Designing an antibody Fv against glutathione peroxidase

Target, glutathione peroxidase: MSLYNTQIKTIKGDTTTLGAYQGKVLLIVNVASKCGLTPQYAELEALYKAQAANGLEILGFPCNQFLGQEPGSEDEIQQFCSLTYDVTFPLFSKLEVNGAGRHPLYQQLIAAQPLATANPGGQLKEKLGAKDLLPANDSDIMWNFEKFLVGKNGEVIARFAPDVSVTSELFQAALSKALA

Starting heavy chain (HC) and light chain (LC) variable domains, each numbered sequentially: VH: DVQLQESGPSLVKPSQTLSLTCSVTGDSKSSNDWSWIRKFPGNRLEYMGYVIEEGITLYNPSLKSRISITRDTSKNQYYLDLNSVTTEDTATYYCANGFADYWGQGTLVTVSA VL: DIVLTQSPATLSVTPGNSVSLSCRASQSEFSYLHWYQQKSHESPRLLIKFVKHLESGIPSRFSGSGSGTDFTLSINSVETEDFGMYFCQQQDLFFATFGGGTKLEIK

The two are predicted to dock like this:
């Protein structure tokens, strides 16, 4: 039941639980190396550098379910993130966020926050719909770089559409409240 | 350390179907997304389309009524079929991984009567 | 969706001089840009990924820059092995598009 008991595997293959990050505000993001949104790694790293000392942890979960845009092995993903974007926040082993194989972490996140906050004026959902690439259910993860915010007590407090930037006023307001 | 090799005819008559095979060898555990790209005589590159592991295809809209990309996972091969070719389809055809990190050597296909 | 315009179409240069090649994209949202080199009788080769990151094995005389819709490939002190075609490529959410190319030739 507790999110903190959920078992996860680091990108190096070590088994741990979300409880390793207990007491921090967690930003949980499904990520990809070959996506039009992959440049968001730069703003995620900048956010991490700015807020880690204030209790923010960013947890990156590679996922290959959106047009195969994370095809690499865990070693290749780690090298990409380090060499291209200087990522210093934790990365995990590749997992599924939708479908019958949805990882227990994402089952819990989606149950707690069934709908993502839309990006005001954003075009991602329309672009996906035009290509018939929207998921079957409105509660499914829409695309790479969807974001969940978890409060210091382990409560899933917000979910943001993939095209909501972490530099946006919308996201920053939620983050500031969670860190307070 | 992935190698891609195109094979198929070098000459195709107008109105026929151009069929090419891409054979993949080497140590690639990362990508099963395969694309076709062609280079026209004027050096223009055109990304034709790709197929991902789950079988979903995306095609260049200019080709979508004529193009089919398929694969045979047991042979580690994938295929291009381009229907109803004209002389405008004369080009060097390359297979590549879906993100064009690795390219085959290319095969020139001439469409001529 | 994306249209990439490369300029100039042909660039003549004496070895040892430096050059800049331009790529302009019709849109910048949800996309990223790569540079490819194609020498005579060879397949295209990835040079620079994500605007500015050199691919392994590419000489440091190559660099990439740019943001938004305007991107530049620079070659500092061109060597004779650098002559050939250069293409920018932008990948959006779904699909890749190539620019028309710049031919780099000896003056």

All structures and binding outcomes here come from computation, and none is an experimental measurement.

The first variant is LC F30H + H53G + L93Y + F94E. LC F30 lies against target L37, Q123, L124, K127 and D163, and LC H53 hydrogen-bonds to the backbone of target T84. LC L93 touches target L124 and K127, and LC F94 meets target K127, L128, K131 and L133. Predicted association is strongly disfavored relative to the incumbent, the best design so far, which here is the starting one. No reliable pose emerges. Replacing two phenylalanines with polar residues plausibly costs nonpolar packing, but the blame cannot be divided among four changes.

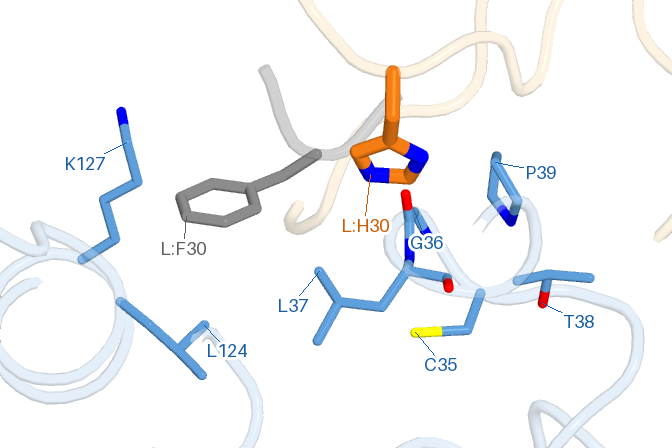
LC F30H, superposed on the earlier pose, near target L37, L124 and K127, with the old side chain gray, the new one orange and target residues blue. Only one of the repeated predictions is pictured each time, with dashes for its possible hydrogen bonds; the text counts only contacts that most of the models share.

Next comes HC S31M + LC Q91E. HC S31 rests on target P71, while LC Q91 makes no lasting contact. The pair is predicted to weaken binding greatly, and the complex cannot be placed with confidence. Methionine may be too long for its site, or the buried edge of the LC loop may not accept a negative charge; both ideas are guesses.

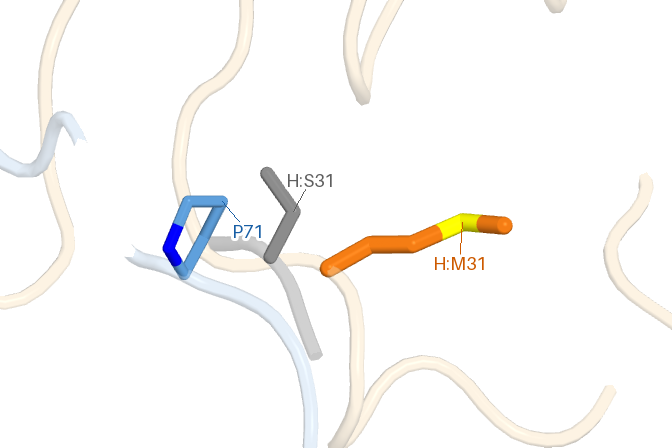
HC S31M beside target P71.

In HC Y50S + F99L with LC F30L, three aromatic rings are replaced. HC Y50 grazes target L67, HC F99 sits against target K34, Q69 and P71, and LC F30 covers the patch around target L124. This binder is expected to bind much more weakly than the incumbent. Its pose is uncertain, though smaller side chains would probably leave gaps where the rings lay.

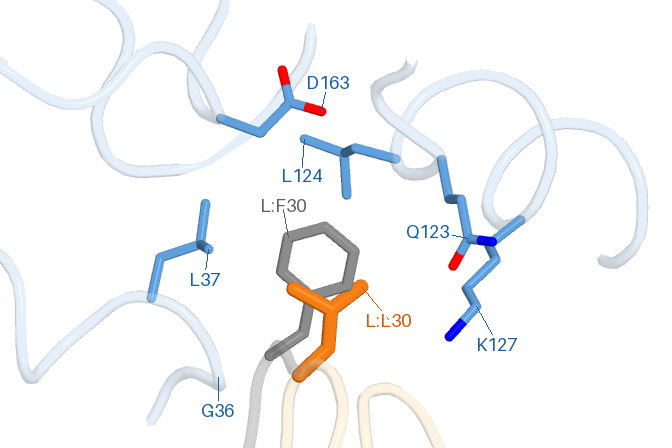
LC F30L with target L37, Q123, L124, K127 and D163.

Now take HC S30A with LC K49P + D92P + F94H. HC S30 hydrogen-bonds to target E76, LC K49 and D92 brush target T84 and G36 respectively, and LC F94 lies by target L128. Against the incumbent, the prediction is far worse, with no dependable pose. Alanine has no hydroxyl to offer, histidine is more polar than phenylalanine, and prolines can distort a backbone, so several causes are possible.

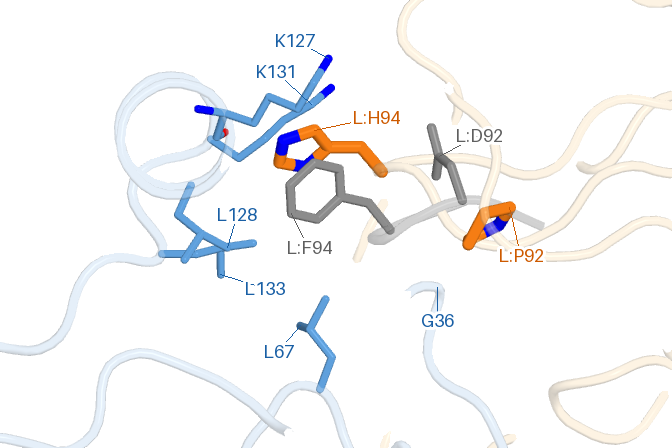
LC F94H and D92P, superposed on the earlier pose, near target G36, K127, L128, K131 and L133.

The following variant is HC K29I with LC S31W + L93F + F94M. HC K29 only skims target P71. LC S31 forms a backbone hydrogen bond with target G36, and LC L93 and F94 flank target K127. Modelled association is heavily disfavored, and the binding geometry is unresolved. Tryptophan may crowd the close backbone approach. Adding hydrophobic bulk does not by itself make a better fit.

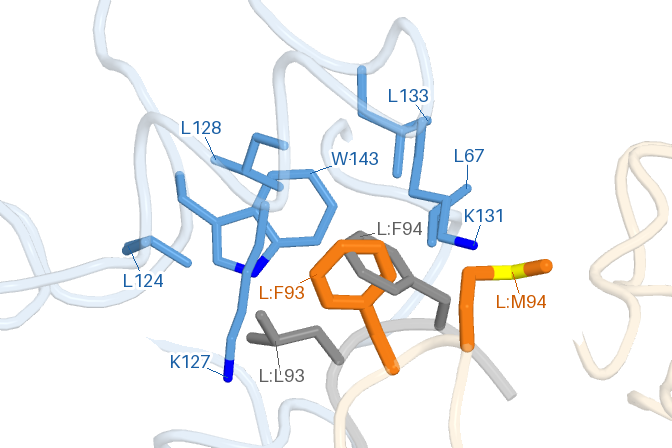
LC L93F and F94M near target L124, K127, L128, L133 and W143.

HC G98S + LC Q91R alters two residues in the third binding loops, neither in steady contact with the target. The pair strengthens predicted binding and becomes the incumbent. The new side chains make no steady contact either, so contacts do not explain the gain. An indirect effect on loop shape is possible.

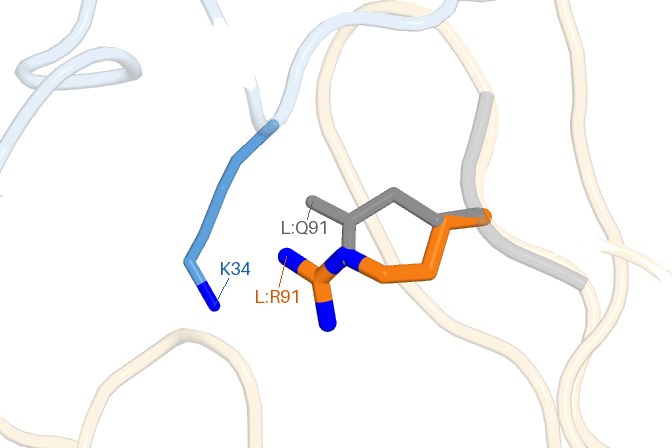
LC Q91R and target K34.

Consider HC I52N with LC Y32T + K49T. HC I52 leans on target L67. LC Y32 lies along target K34, C35 and G36 and hydrogen-bonds to the K34 backbone, while LC K49 is at the fringe of target T84. The computed binding is much weaker than the incumbent's. HC N52 hardly reaches L67, LC T32 touches only target P39, and LC T49 has no stable partner. LC R91 also ends up near the like charge of target K34, and HC S31 loses a backbone hydrogen bond to target P71. Reduced cover of the target's loops is a likely cause.

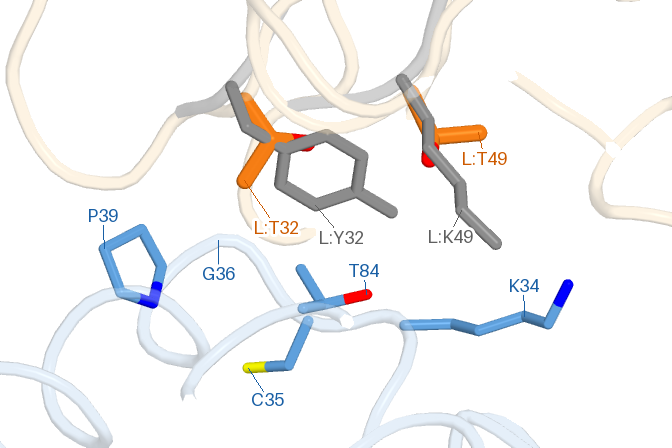
LC Y32T and K49T with target K34, C35, G36, P39 and T84.

HC L58I + D101E with LC F30Y makes three conservative changes. HC L58 touches target L67, HC D101 forms a salt bridge with target K34, and LC F30 occupies the patch that includes target Q123 and D163. Predicted association is favored, and this variant is the new incumbent. LC Y30 keeps the ring's packing and adds hydrogen bonds to D163 and the Q123 backbone. HC E101 preserves the salt bridge, HC I58 just grazes target L133, and LC F94 picks up L67. The hydrogen bonds from HC S31 to target P71 and from LC Y32 to K34 drop out. Tyrosine seems well suited to a nonpolar patch with a polar rim, although its contribution is not isolated.

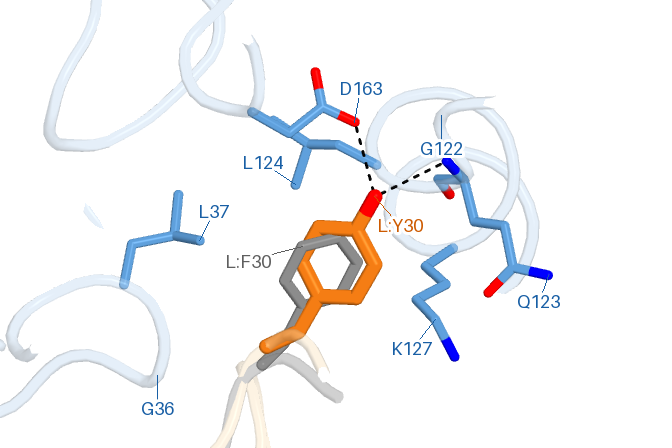
LC F30Y with target L37, Q123, L124, K127 and D163.

We turn to HC N32E + D33P + I52T + E54D. Of the old residues, only HC I52 has a steady partner, target L67. The set is predicted to strengthen binding and is carried forward. HC E32 now meets target P71, HC P33 settles against target G68, and HC T52 retains L67. HC I56 also reaches L67 as LC F94 leaves it, while HC D54 makes no steady contact. The combined gain may reflect a closer fit along this target loop.

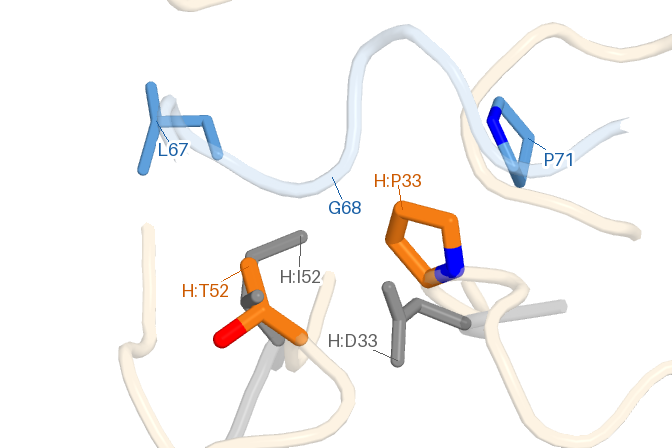
HC D33P and I52T with target L67, G68 and P71.

In LC F50E + L93Y, the old LC F50 nestles among target T38, F80, T84 and Y85. LC L93 contacts target L124 and K127, with a backbone hydrogen bond to target Q69. This binder is expected to bind far more weakly than the incumbent. LC E50 hydrogen-bonds to Y85 but gives up T38 and F80. LC Y93 extends to target L37 and W143, and HC I58 gains target L67 and L133, yet LC Y30 loses its backbone partners, target Q123 and L124. A carboxylate probably suits the aromatic patch poorly, and the larger residue at LC 93 may displace Y30.

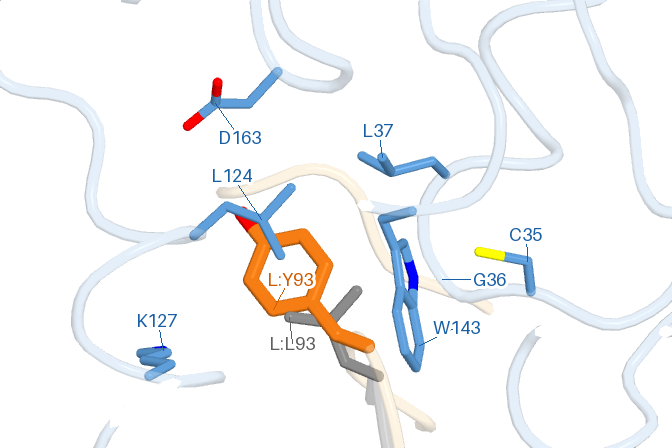
LC L93Y with target L37, L124, K127, W143 and D163.

Next is HC S31N + LC Y30I. HC S31 touches target P71, while LC Y30 supplies ring packing and hydrogen bonds to target Q123, L124 and D163. The prediction falls far below the incumbent. HC N31 adds a hydrogen bond to the P71 backbone, but LC I30 holds no steady contact. LC S31, Y32 and F50 also lose their links to target G36, K34 and Y85 respectively. This suggests that LC Y30 helps seat its neighbors.

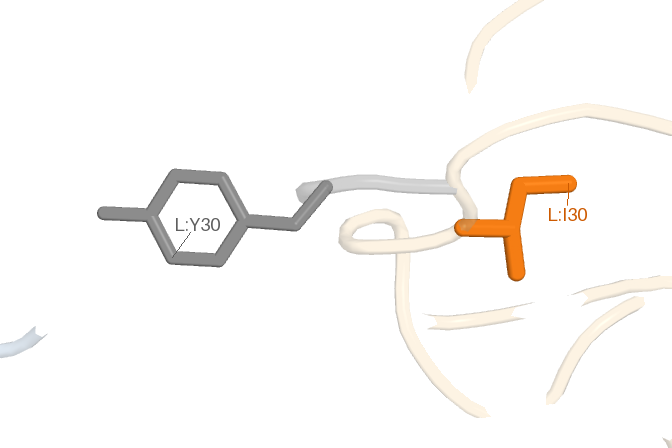
LC Y30I, with the old binder superposed on the new pose and no target residue near enough to draw.

HC T52W + I58V with LC Y30F + L93V follows. HC T52 touches target L67, HC I58 has no consistent partner, and LC Y30 and L93 share target L124 and K127. Modelled association is strongly disfavored, and no trustworthy pose results. Phenylalanine at LC 30 supported a pose in earlier designs, so the lost hydroxyl seems an incomplete explanation. An oversized HC W52 or an undersized LC V93 could contribute.

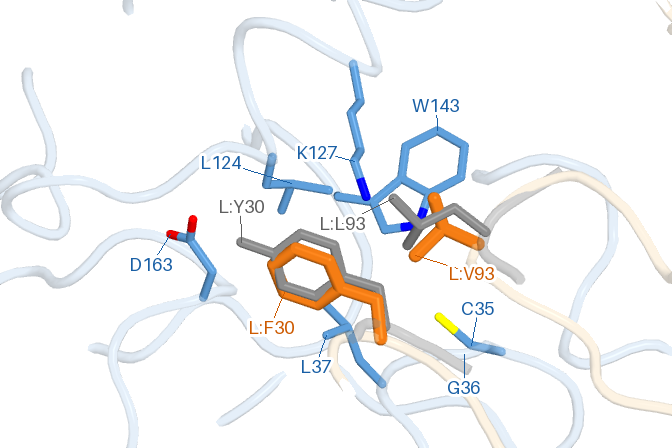
LC L93V and Y30F near target L37, L124, K127, W143 and D163.

Now consider HC T52N with LC Y30M + Y32S + F50Y. The old residues contact target L67, the L124 patch, K34 to G36, and the F80 patch, in that order. Together these changes sharply weaken predicted binding. LC M30 keeps much of the packing but none of the hydrogen bonds, while LC S32 and HC N52 make only glancing contact. LC Y50 stays on F80 and hydrogen-bonds to the backbone of target S33. Elsewhere, small HC gains come with the loss of HC I56 from L67 and of LC F94 from target K127 and L128. As before, a small residue at LC 32 and asparagine at HC 52 appear to cover their sites poorly.

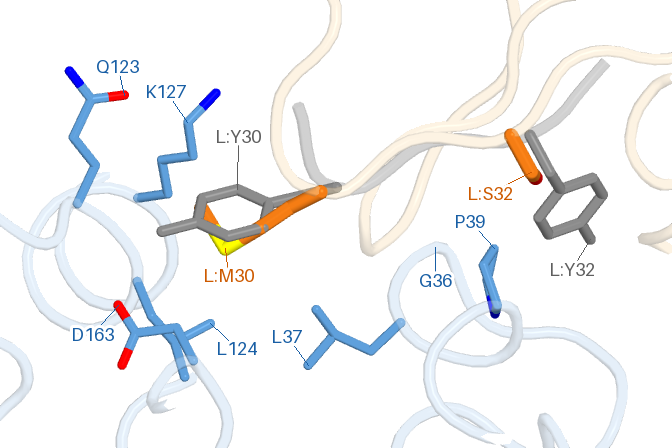
LC Y30M and Y32S with target G36, L37, P39, L124, K127 and D163.

HC P33L + T52P replaces residues resting on target G68 and L67 respectively. The binder is predicted to bind more weakly than the incumbent. HC P52 keeps L67, but HC L33 only brushes L67 and G68. HC I56 shifts from L67 to target L133, and LC F94 regains L67. The compact proline at HC 33 may fit this loop better, though the new proline could also reshape its own.

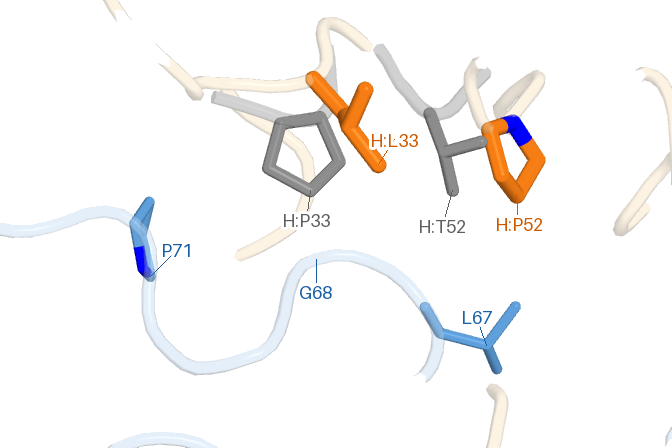
HC P33L and T52P with target L67, G68 and P71.

LC Y30G + F50L replaces the rings lying against target L124 and F80 respectively. Compared with the incumbent, the computed result is far worse. LC G30 has no steady contact, and LC S31 again loses its hydrogen bond to target G36. LC L50 keeps target F80 and Y85 but not T38 or T84. Both sites probably need more side-chain surface than these residues provide.

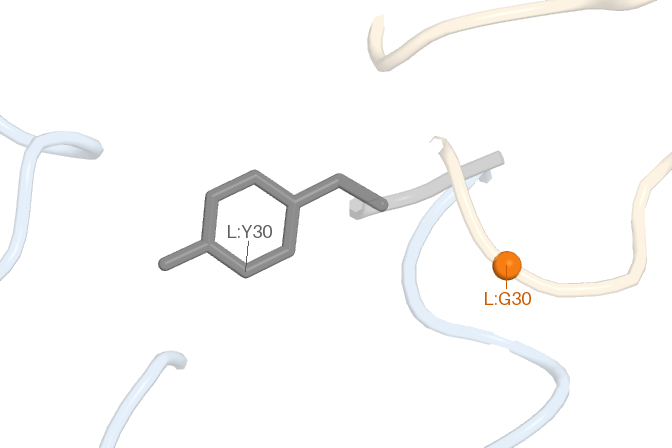
LC Y30G, with the old binder superposed on the new pose and no target residue within drawing range.

The best design overall carries HC N32E + D33P + I52T + E54D + L58I + G98S + D101E and LC F30Y + Q91R. Its interface is modelled with confidence, and its predicted binding is far better than that of the start.

Final sequences: VH: DVQLQESGPSLVKPSQTLSLTCSVTGDSKSSEPWSWIRKFPGNRLEYMGYVTEDGITIYNPSLKSRISITRDTSKNQYYLDLNSVTTEDTATYYCANSFAEYWGQGTLVTVSA VL: DIVLTQSPATLSVTPGNSVSLSCRASQSEYSYLHWYQQKSHESPRLLIKFVKHLESGIPSRFSGSGSGTDFTLSINSVETEDFGMYFCQQRDLFFATFGGGTKLEIK

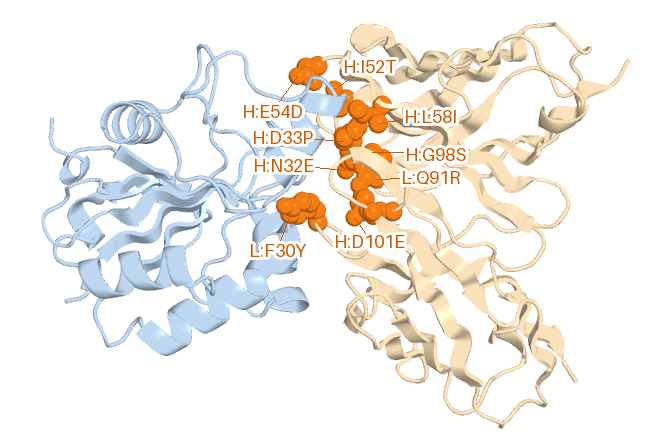
The final complex, with the target pale blue, the binder pale orange and the side chains that differ from the start as orange spheres.

For this target, the predictions favor an aromatic light-chain surface. LC 30 suits tyrosine, which packs on target L37, L124 and K127 while hydrogen-bonding to D163 and nearby backbone. LC Y32 covers target K34 to G36, LC F50 meets target F80 and Y85, and LC L93 and F94 span target L124 to L133. LC S31 and H53 add hydrogen bonds to the backbone at target G36 and T84. On the heavy chain, the predictions favor F99 and an acidic residue at 101 against target K34, with S31, E32, P33, T52 and I56 following the target loop from L67 to P71. HC S98 and LC R91 are worth keeping as a pair, although their role is unexplained.

The predictions discourage shrinking the contact rings, putting a charge at LC 50, adding bulk at LC 31 or 93, and using asparagine or tryptophan at HC 52. Every variant combines several changes, so these preferences for single positions remain inferences.